Designing an antibody Fv against V-type ATP synthase subunit F

The site on V-type ATP synthase subunit F from Thermoprotei posed a mixed chemical problem. Its helices carried glutamates, which are costly to bury without polar partners, close beside nonpolar side chains and loops with exposed backbone. An antibody had to accommodate all of these on one surface.

Target sequence: MCELSIAAIGSSRLVESFSIIGARTVIVDDPKSEEGLAKVMEAIANYKTVIIEEEIYSNVKEKLESVLSGMRYPPLIVVVPDLKNRGTSRLKDLHELLSVAVGVRLKWPR

Starting Fv: VH: EVQLLESGGGLVQPGGSLRLSCAASGFTFSKYDMSWVRQAPGKGLEWVSAISSSGGSTYYADSVKGRFTISRDNSKNTLYLQMNSLRAEDTAVYYCAKHLTETSSFSFWGQGTLVTVSS VL: DIVMTQSPDSLAVSLGERATINCKSSQSDEENPRAYLYVAWYQQKPGQPPKLLIYWLIFRYSGVPDRFSGSGSGTDFTLTISSLQAEDVAVYYCQQLYRNVWTFGQGTKVEIK

Folding the sequences together gives this model.
């Protein structure tokens, strides 16, 4: 279903900046709510890589780790700093964020 | 407070038709997928049909395909089930159910309306 | 379509003891290894509509006591009530979403011994 695919989960529309790399973007207003958790779980179930803002991840971490430990092919979970606090207005800043998140230096066209 | 109120149930003869309604309040109806689920007297639950939040996609259990039509009117916050060519095995309490998300579970259920198909 | 089979059909458990309900899907996990995540459990008391207990295999819905837990993998799923209370007397249903079809198990009646 979700081959070579990326979801990006954030608390605001700033997460939409990840559409540059082809990510499916998901806005979660309240990560403590059942609806918010369900949106995170939909990403976990359907994507190979899930980029998730730190504040959202911290609210779901224990539950998420429980699910991931039982999965045959878990997605790569990439926790990134909250976009509200960093602003991602340049390709360089996005590249640095993604490199930290995936643990691999990415090469970007200039 | 989320509320779902089903209506339109009653006694109908085999081959007849009936239209169920479900009035929704306490949430933004147009944001959520909805389902009909039925329960024959003394029996278990059987999913009947689902409709996407916009009404653009509909899904049916094989047992009702071609006979039942799910619809919604988001301006009236109302879910509908048109039931045609009714059979005795369609006798059940019909529940209106709100999905938690598009591909998730049924988070809230109405009280149900009884449909009896009998000669 | 898939079939969800619960066992047992009925069980009686003493107050404060553990109740275990099993659910098995006919769906092959080789075709969709993540399908097991789309599992939910519902509680239905006499004269009432069902209520959601567990969604996404293991998450308790709001207001559901900690004594309820869901688990499973592949095609085998379990609802556990760690310490049965009087108010837990009900029929319990498992459900799996697969290819846009929501399939319920036949139900398990839980009673106090």
């Amino acid at each position: 279903m979700c081959e070579l695919s990326i979801a990006a989960i954030g608390s605001s529309r700033l997460v939409e900046s990840f559409s540059i790399i082809g990510a499916r973007t998901v806005i979660v207003d309240d990560p403590k709510s059942e609806e918010g958790l369900a949106k995170v779980m939909e990403a976990i179930a359907n994507y190979k890589t899930v980029i998730i803002e730190e504040e959202i991840y911290s609210n779901v971490k224990e539950k998420l780790e429980s699910v991931l430990s039982g999965m045959r092919y878990p997605p790569l979970i990439v926790v990134v700093p909250d976009l509200k606090n960093r602003g991602t207005s340049r390709l360089k800043d996005l590249h640095e964020l993604l490199s930290v998140a995936v643990g691999v230096r990415l090469k970007w066209p200039r | 407070e989320v509320q779902l109120l089903e209506s339109g149930g009653g006694l109908v003869q085999p081959g007849g038709s009936l239209r169920l309604s479900c009035a929704a309040s306490g949430f933004t109806f147009s944001k959520y997928d909805m389902s009909w689920v039925r329960q024959a007297p003394g029996k278990g639950l059987e999913w009947v049909s689902a409709i996407s939040s916009s009404g653009g996609s509909t899904y049916y259990a094989d047992s009702v395909k071609g006979r039942f039509t799910i619809s919604r009117d988001n301006s009236k916050n109302t879910l509908y089930l048109q039931m045609n060519s009714l059979r005795a095995e369609d006798t059940a309490v019909y529940y209106c159910a709100k999905h938690l998300t598009e591909t998730s579970s049924f988070s809230f259920w109405g009280q149900g309306t009884l449909v009896t198909v009998s000669s | 379509d898939i079939v969800m089979t619960q066992s047992p059909d009925s069980l009686a458990v003493s107050l404060g003891e553990r109740a275990t309900i099993n659910c098995k899907s006919s769906q092959s996990d080789e075709e969709n290894p993540r399908a097991y995540l789309y599992v939910a459990w519902y509680q239905q008391k006499p004269g009432q509509p069902p209520k959601l207990l567990i969604y996404w295999l293991i998450f308790r819905y709001s207001g559901v006591p900690d004594r309820f837990s869901g688990s499973g993998s592949g095609t085998d799923f379990t609802l556990t009530i760690s310490s049965l209370q009087a108010e837990d007397v009900a029929v319990y249903y498992c459900q799996q979403l697969y290819r846009n079809v929501w399939t319920f198990g036949q139900g398990t009646k839980v009673e106090i011994k």

All structures and effects described here came from computational prediction, not measurement. Antibody residues carry H: or L: for the heavy or light chain, target residues have no prefix, and numbering is sequential along each chain. Each design was made from the running best and compared with it.

1. The first change, H:Y32N, replaced a CDR-H1 tyrosine that lay against E35 and hydrogen-bonded to it. The modelled interaction got much weaker, and the antibody could not be placed reliably. Asparagine was probably too short to supply both the ring's surface and the hydroxyl's reach.

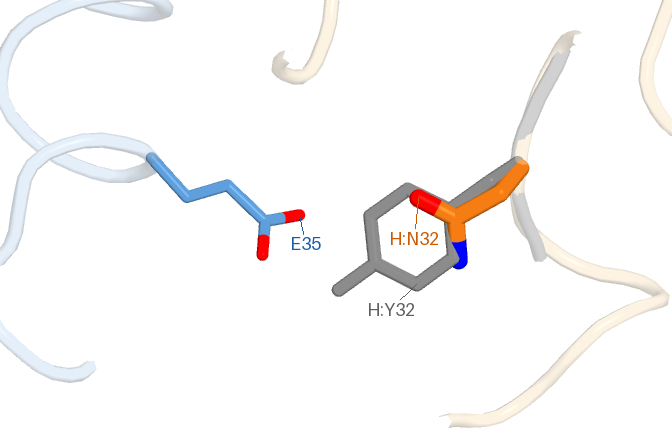
H:Y32N overlaid on the earlier pose near E35, with the old side chain gray, the new one orange and the target blue. In every panel, a dashed line is a polar contact in that particular model; the text follows the consensus of the predictions, so the two can differ.

2. H:K31S, H:T101A and H:T103Q came together. The CDR-H1 lysine had formed a salt bridge with E35, both CDR-H3 threonines had hydrogen-bonded to E42, and H:T101 had also touched E35 and A38. The calculation disfavored the set. These positions kept only a faint contact between H:A101 and A38, suggesting a cost for taking partners from the glutamates.

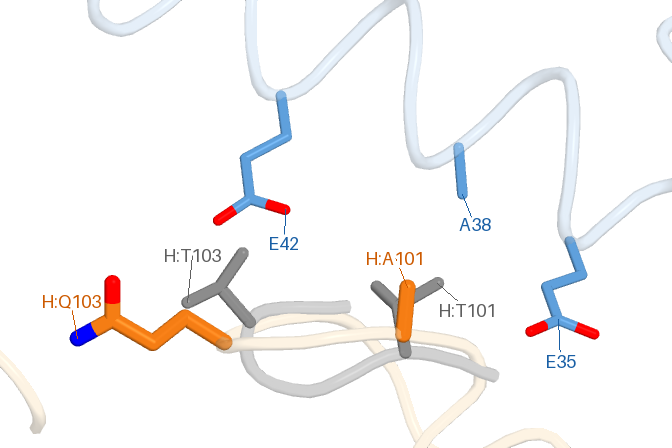
H:T101A and H:T103Q with E35, A38 and E42.

3. L:Y38N shortened a CDR-L1 side chain that rested on A45 and hydrogen-bonded to N46. The modelled interface improved greatly, and this became the running best. The asparagine made no stable target contact, but L:Y55 reached A38, and L:R34 gained P75 while losing its bond to the A45 backbone. Removing the ring may have let its neighbors settle better.

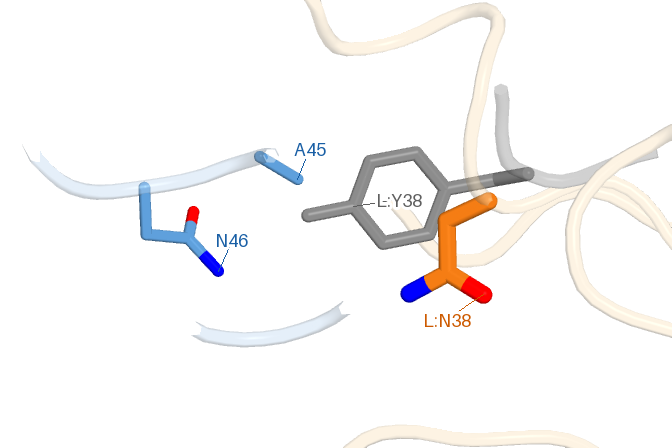
L:Y38N beside A45 and N46.

4. In CDR-L2, L:Y61N removed a ring lying against E34. This was predicted to be very harmful and left the binding geometry uncertain. The tyrosine probably covered the glutamate's methylene groups in a way that a small amide could not.

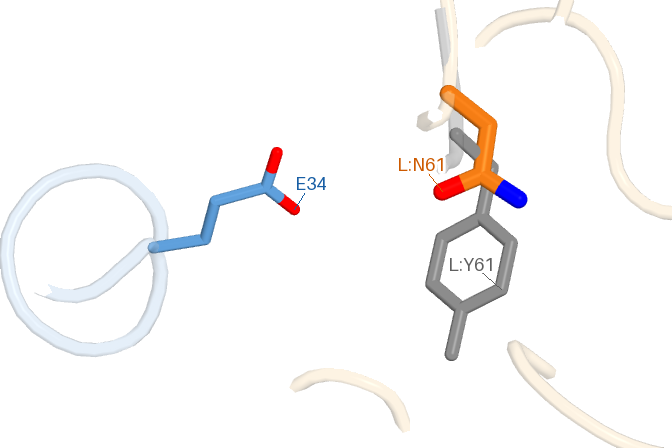
L:Y61N beside E34.

5. The next design combined H:L100R, L:F59W and L:S62A. The leucine had contacted E34, E35 and A38, the phenylalanine had sat among L37, M41, K63 and V67, and the serine's backbone had bonded to E34. The combination was computed to be highly unfavorable, with no dependable docking. Crowding by arginine or tryptophan was plausible, though neither was tested alone.

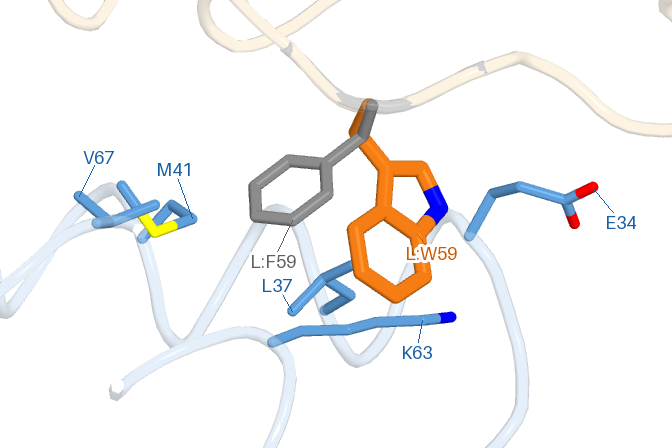
L:F59W overlaid on the earlier pose, with E34, L37, M41, K63 and V67.

6. H:E102S, L:Y55V and L:S62Q altered a CDR-H3 glutamate paired with R24 but close to E42, a framework tyrosine against E34 and A38, and the serine bonded to E34. The modelled interface deteriorated sharply, and no trustworthy arrangement emerged. Losing the salt bridge or the ring may have outweighed any relief of repulsion from E42.

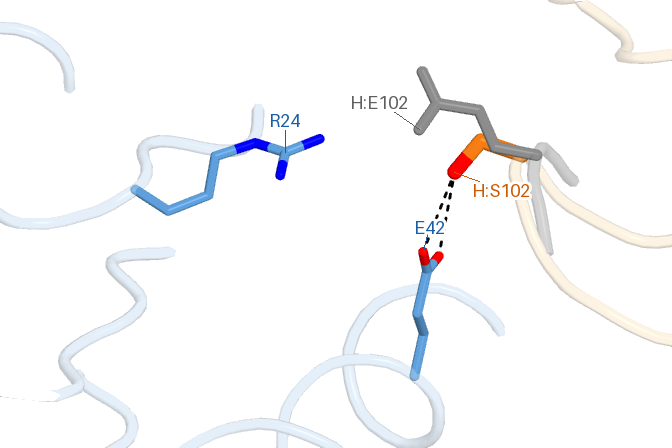
H:E102S with R24 and E42.

7. L:Y36S, L:I58P and L:F59L replaced a tyrosine grazing G70 and M71, an isoleucine on V67, and the phenylalanine next to it. The calculation strongly disfavored them. Leucine kept the phenylalanine's partners and proline touched S66 and V67, but serine made no lasting contact. L:R34 lost its bonds to the I44 and Y47 backbone, a loss that a new L:E30 salt bridge to R72 apparently did not repay.

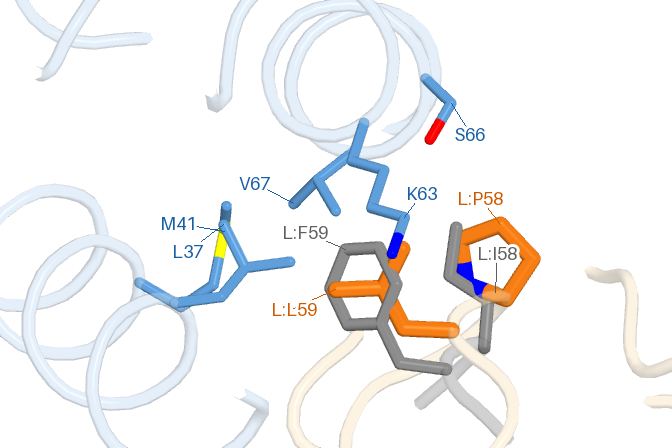
L:F59L and L:I58P with L37, M41, K63, S66 and V67.

8. H:S105P changed a CDR-H3 serine that had no persistent target contact. The modelled interaction got stronger, and the change was carried forward. Proline also stayed off the target, but E42 gained hydrogen bonds from the H:E102 backbone and from both backbone and side chain of H:S104, while H:T101 left A38. By restricting the backbone, proline probably shaped the loop around the carboxylate.

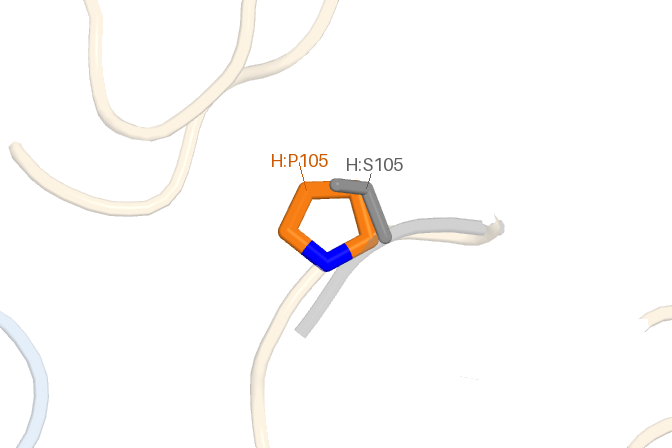
H:S105P, with no target residue close enough to draw.

9. L:R34F, L:Y36H and L:W56Y were tried together. The arginine had bonded to the backbone of I44, Y47 and Y73, the tyrosine had skimmed G70 and M71, and the tryptophan had covered A38, M41, E42 and A45. The set was predicted to be harmful. L:Y56 kept those partners and L:H36 met M71, while L:F34 lay against A45 and K48. Its ring could not replace arginine's hydrogen bonds, which may have contributed.

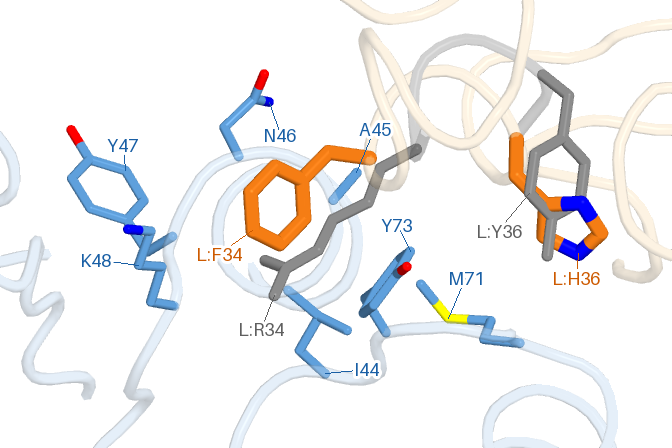
L:R34F and L:Y36H with I44, A45, Y47, K48, M71 and Y73.

10. L:W56Y alone exchanged the CDR-L2 tryptophan spanning the helix from A38 to A45. It was computed to be unfavorable. Tyrosine retained A38, M41 and E42 but this time missed A45. In both designs with this change, CDR-H3 lost hydrogen bonds to E42, so the larger indole may also have supported that neighboring network.

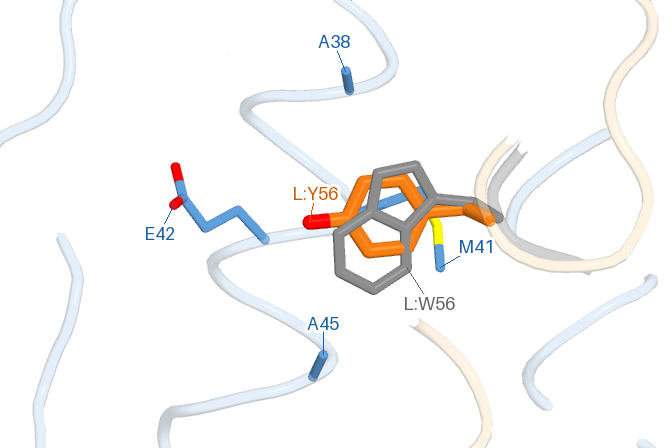
L:W56Y with A38, M41, E42 and A45.

11. L:I58M swapped the branched side chain on V67 for a flexible one. It was predicted to be harmless but offered no gain, so isoleucine stayed. Methionine also contacted V67, suggesting that either nonpolar shape would serve.

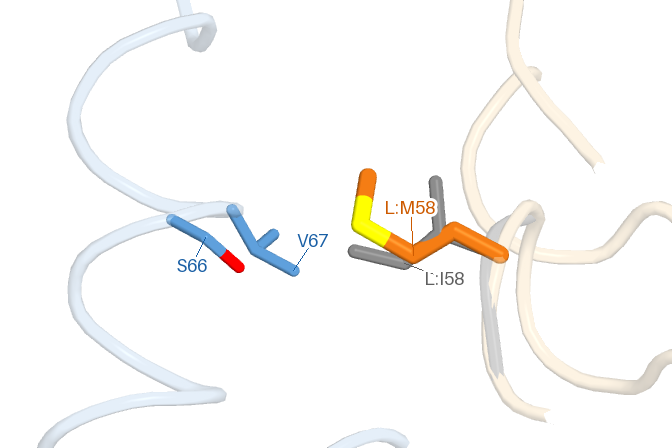
L:I58M near S66 and V67.

12. H:T103N replaced a threonine whose backbone bonded to E42. The modelled interaction was essentially unchanged, and the running best stood. Asparagine hydrogen-bonded to E42 while H:T101 and H:E102 lost their bonds to it, perhaps an even trade.

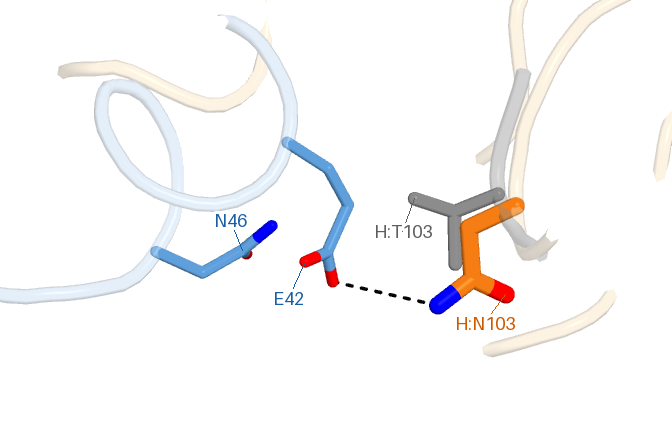
H:T103N near E42 and N46.

13. H:T101A and H:T103Q returned, now with L:Y36P. Both threonines had bonded to E42, H:T101 had also touched E35 and K39, and the tyrosine had brushed G70 and M71. The modelled interface deteriorated severely, leaving no reliable placement. Proline may have distorted CDR-L1 near L:R34, but there were no contacts from which to judge.

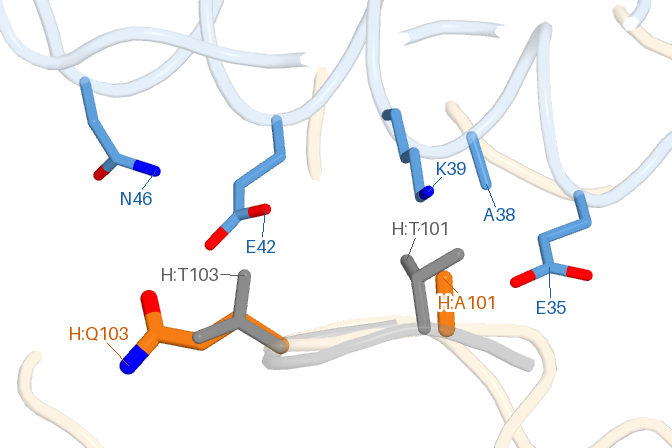
H:T101A and H:T103Q with E35, A38, K39, E42 and N46.

14. L:Y55H put a smaller ring at the framework position against E34 and A38. The calculation was indifferent, and the change was not kept. Histidine hydrogen-bonded to E34 and L:S62 gained contact there, possibly compensating for the reduced surface.

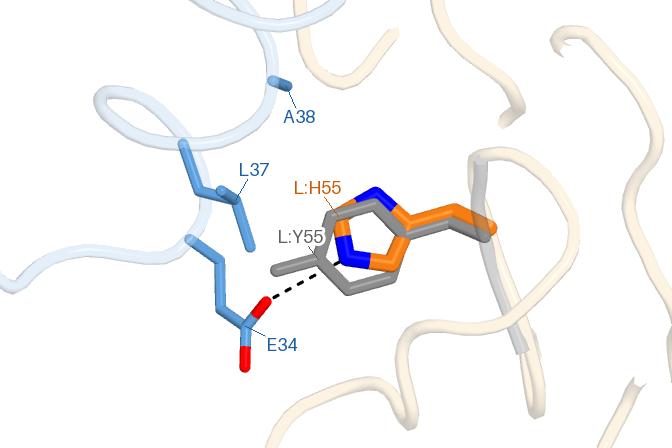
L:Y55H with E34, L37 and A38.

15. H:T101V, H:S104D and L:I58N replaced the threonine and serine bonded to E42 and the isoleucine on V67. The modelled interaction became far weaker, with no well-defined complex. Any of the changes could have contributed, since valine lacked a hydroxyl, aspartate brought negative charge toward E42, and asparagine offered a polar group to valine.

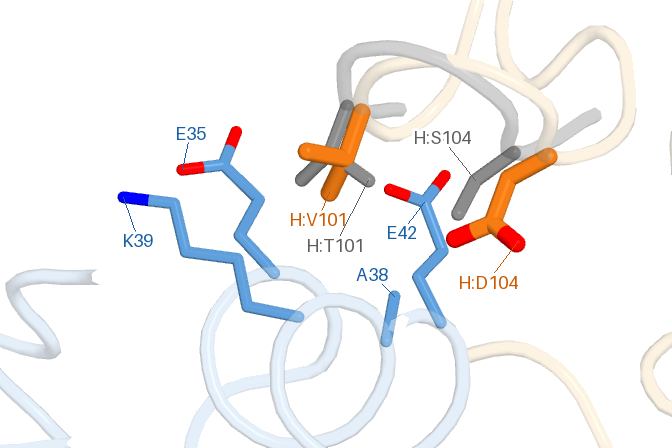
H:T101V and H:S104D with E35, A38, K39 and E42.

16. H:T101A and H:T103Q again replaced the threonines bonded to E42, joined by L:E30P at a CDR-L1 position without stable target contact. The calculation favored this design, which became the running best. H:A101 made only glancing contacts, H:Q103 bonded to N46, and L:N32 bonded to N46 and the A45 backbone. E42 lost backbone bonds from CDR-H3, but also its close approach to the like-charged H:E102. Given designs 2 and 13, the heavy-chain pair seemed to depend on its company, and L:P30 may have organized CDR-L1, though it was never tested alone.

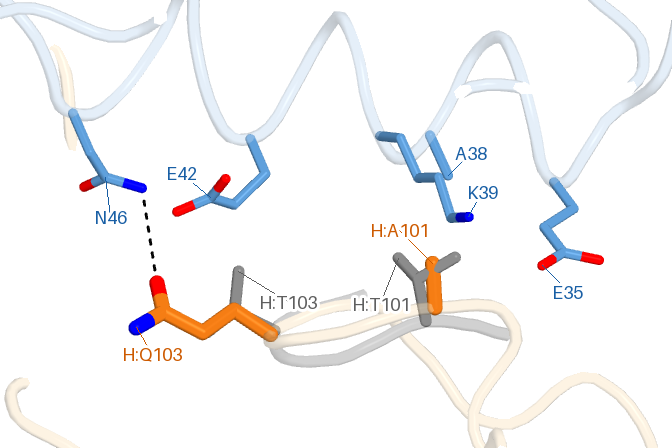
H:T101A and H:T103Q among E35, A38, K39, E42 and N46.

Design 16 was the best overall, carrying H:T101A, H:T103Q, H:S105P, L:E30P and L:Y38N. Its interface was predicted with confidence, and its modelled interaction was much stronger than that of the starting Fv.

Final Fv: VH: EVQLLESGGGLVQPGGSLRLSCAASGFTFSKYDMSWVRQAPGKGLEWVSAISSSGGSTYYADSVKGRFTISRDNSKNTLYLQMNSLRAEDTAVYYCAKHLAEQSPFSFWGQGTLVTVSS VL: DIVMTQSPDSLAVSLGERATINCKSSQSDPENPRAYLNVAWYQQKPGQPPKLLIYWLIFRYSGVPDRFSGSGSGTDFTLTISSLQAEDVAVYYCQQLYRNVWTFGQGTKVEIK

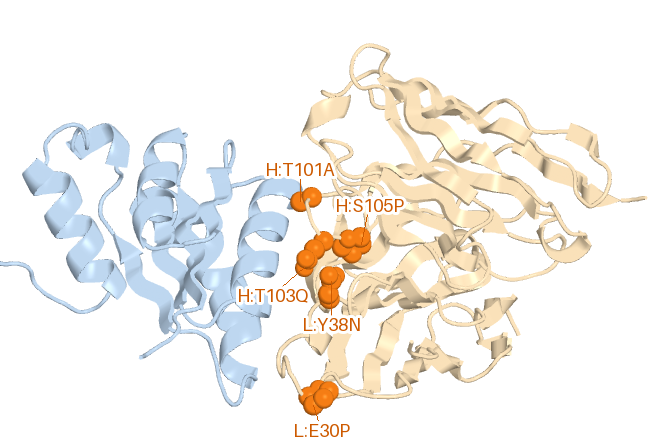
The whole final complex, with the target pale blue, the antibody pale orange and the side chains that differ from the start as orange spheres.

Against this target, the predictions favored a nonpolar center, with the broad ring of L:W56 across the helix at M41, L:F59 toward L37 and V67, and isoleucine or methionine at L:58. Around E34 and E35 they favored keeping H:Y32, L:Y61 and probably H:L100, with either tyrosine or histidine at L:55. Polar anchors completed the preferred interface: L:R34 on the target backbone, H:E102 on R24, and H:Q103 and L:N32 on N46.

The calculation also preferred asparagine to tyrosine at L:38, and prolines off the contact surface at H:105 and, in combination, L:30. It disfavored shrinking H:Y32, L:Y61 or L:W56 and, on the less direct evidence of combined changes, removing L:R34, adding an acid beside E42, or placing proline at L:36 or L:58.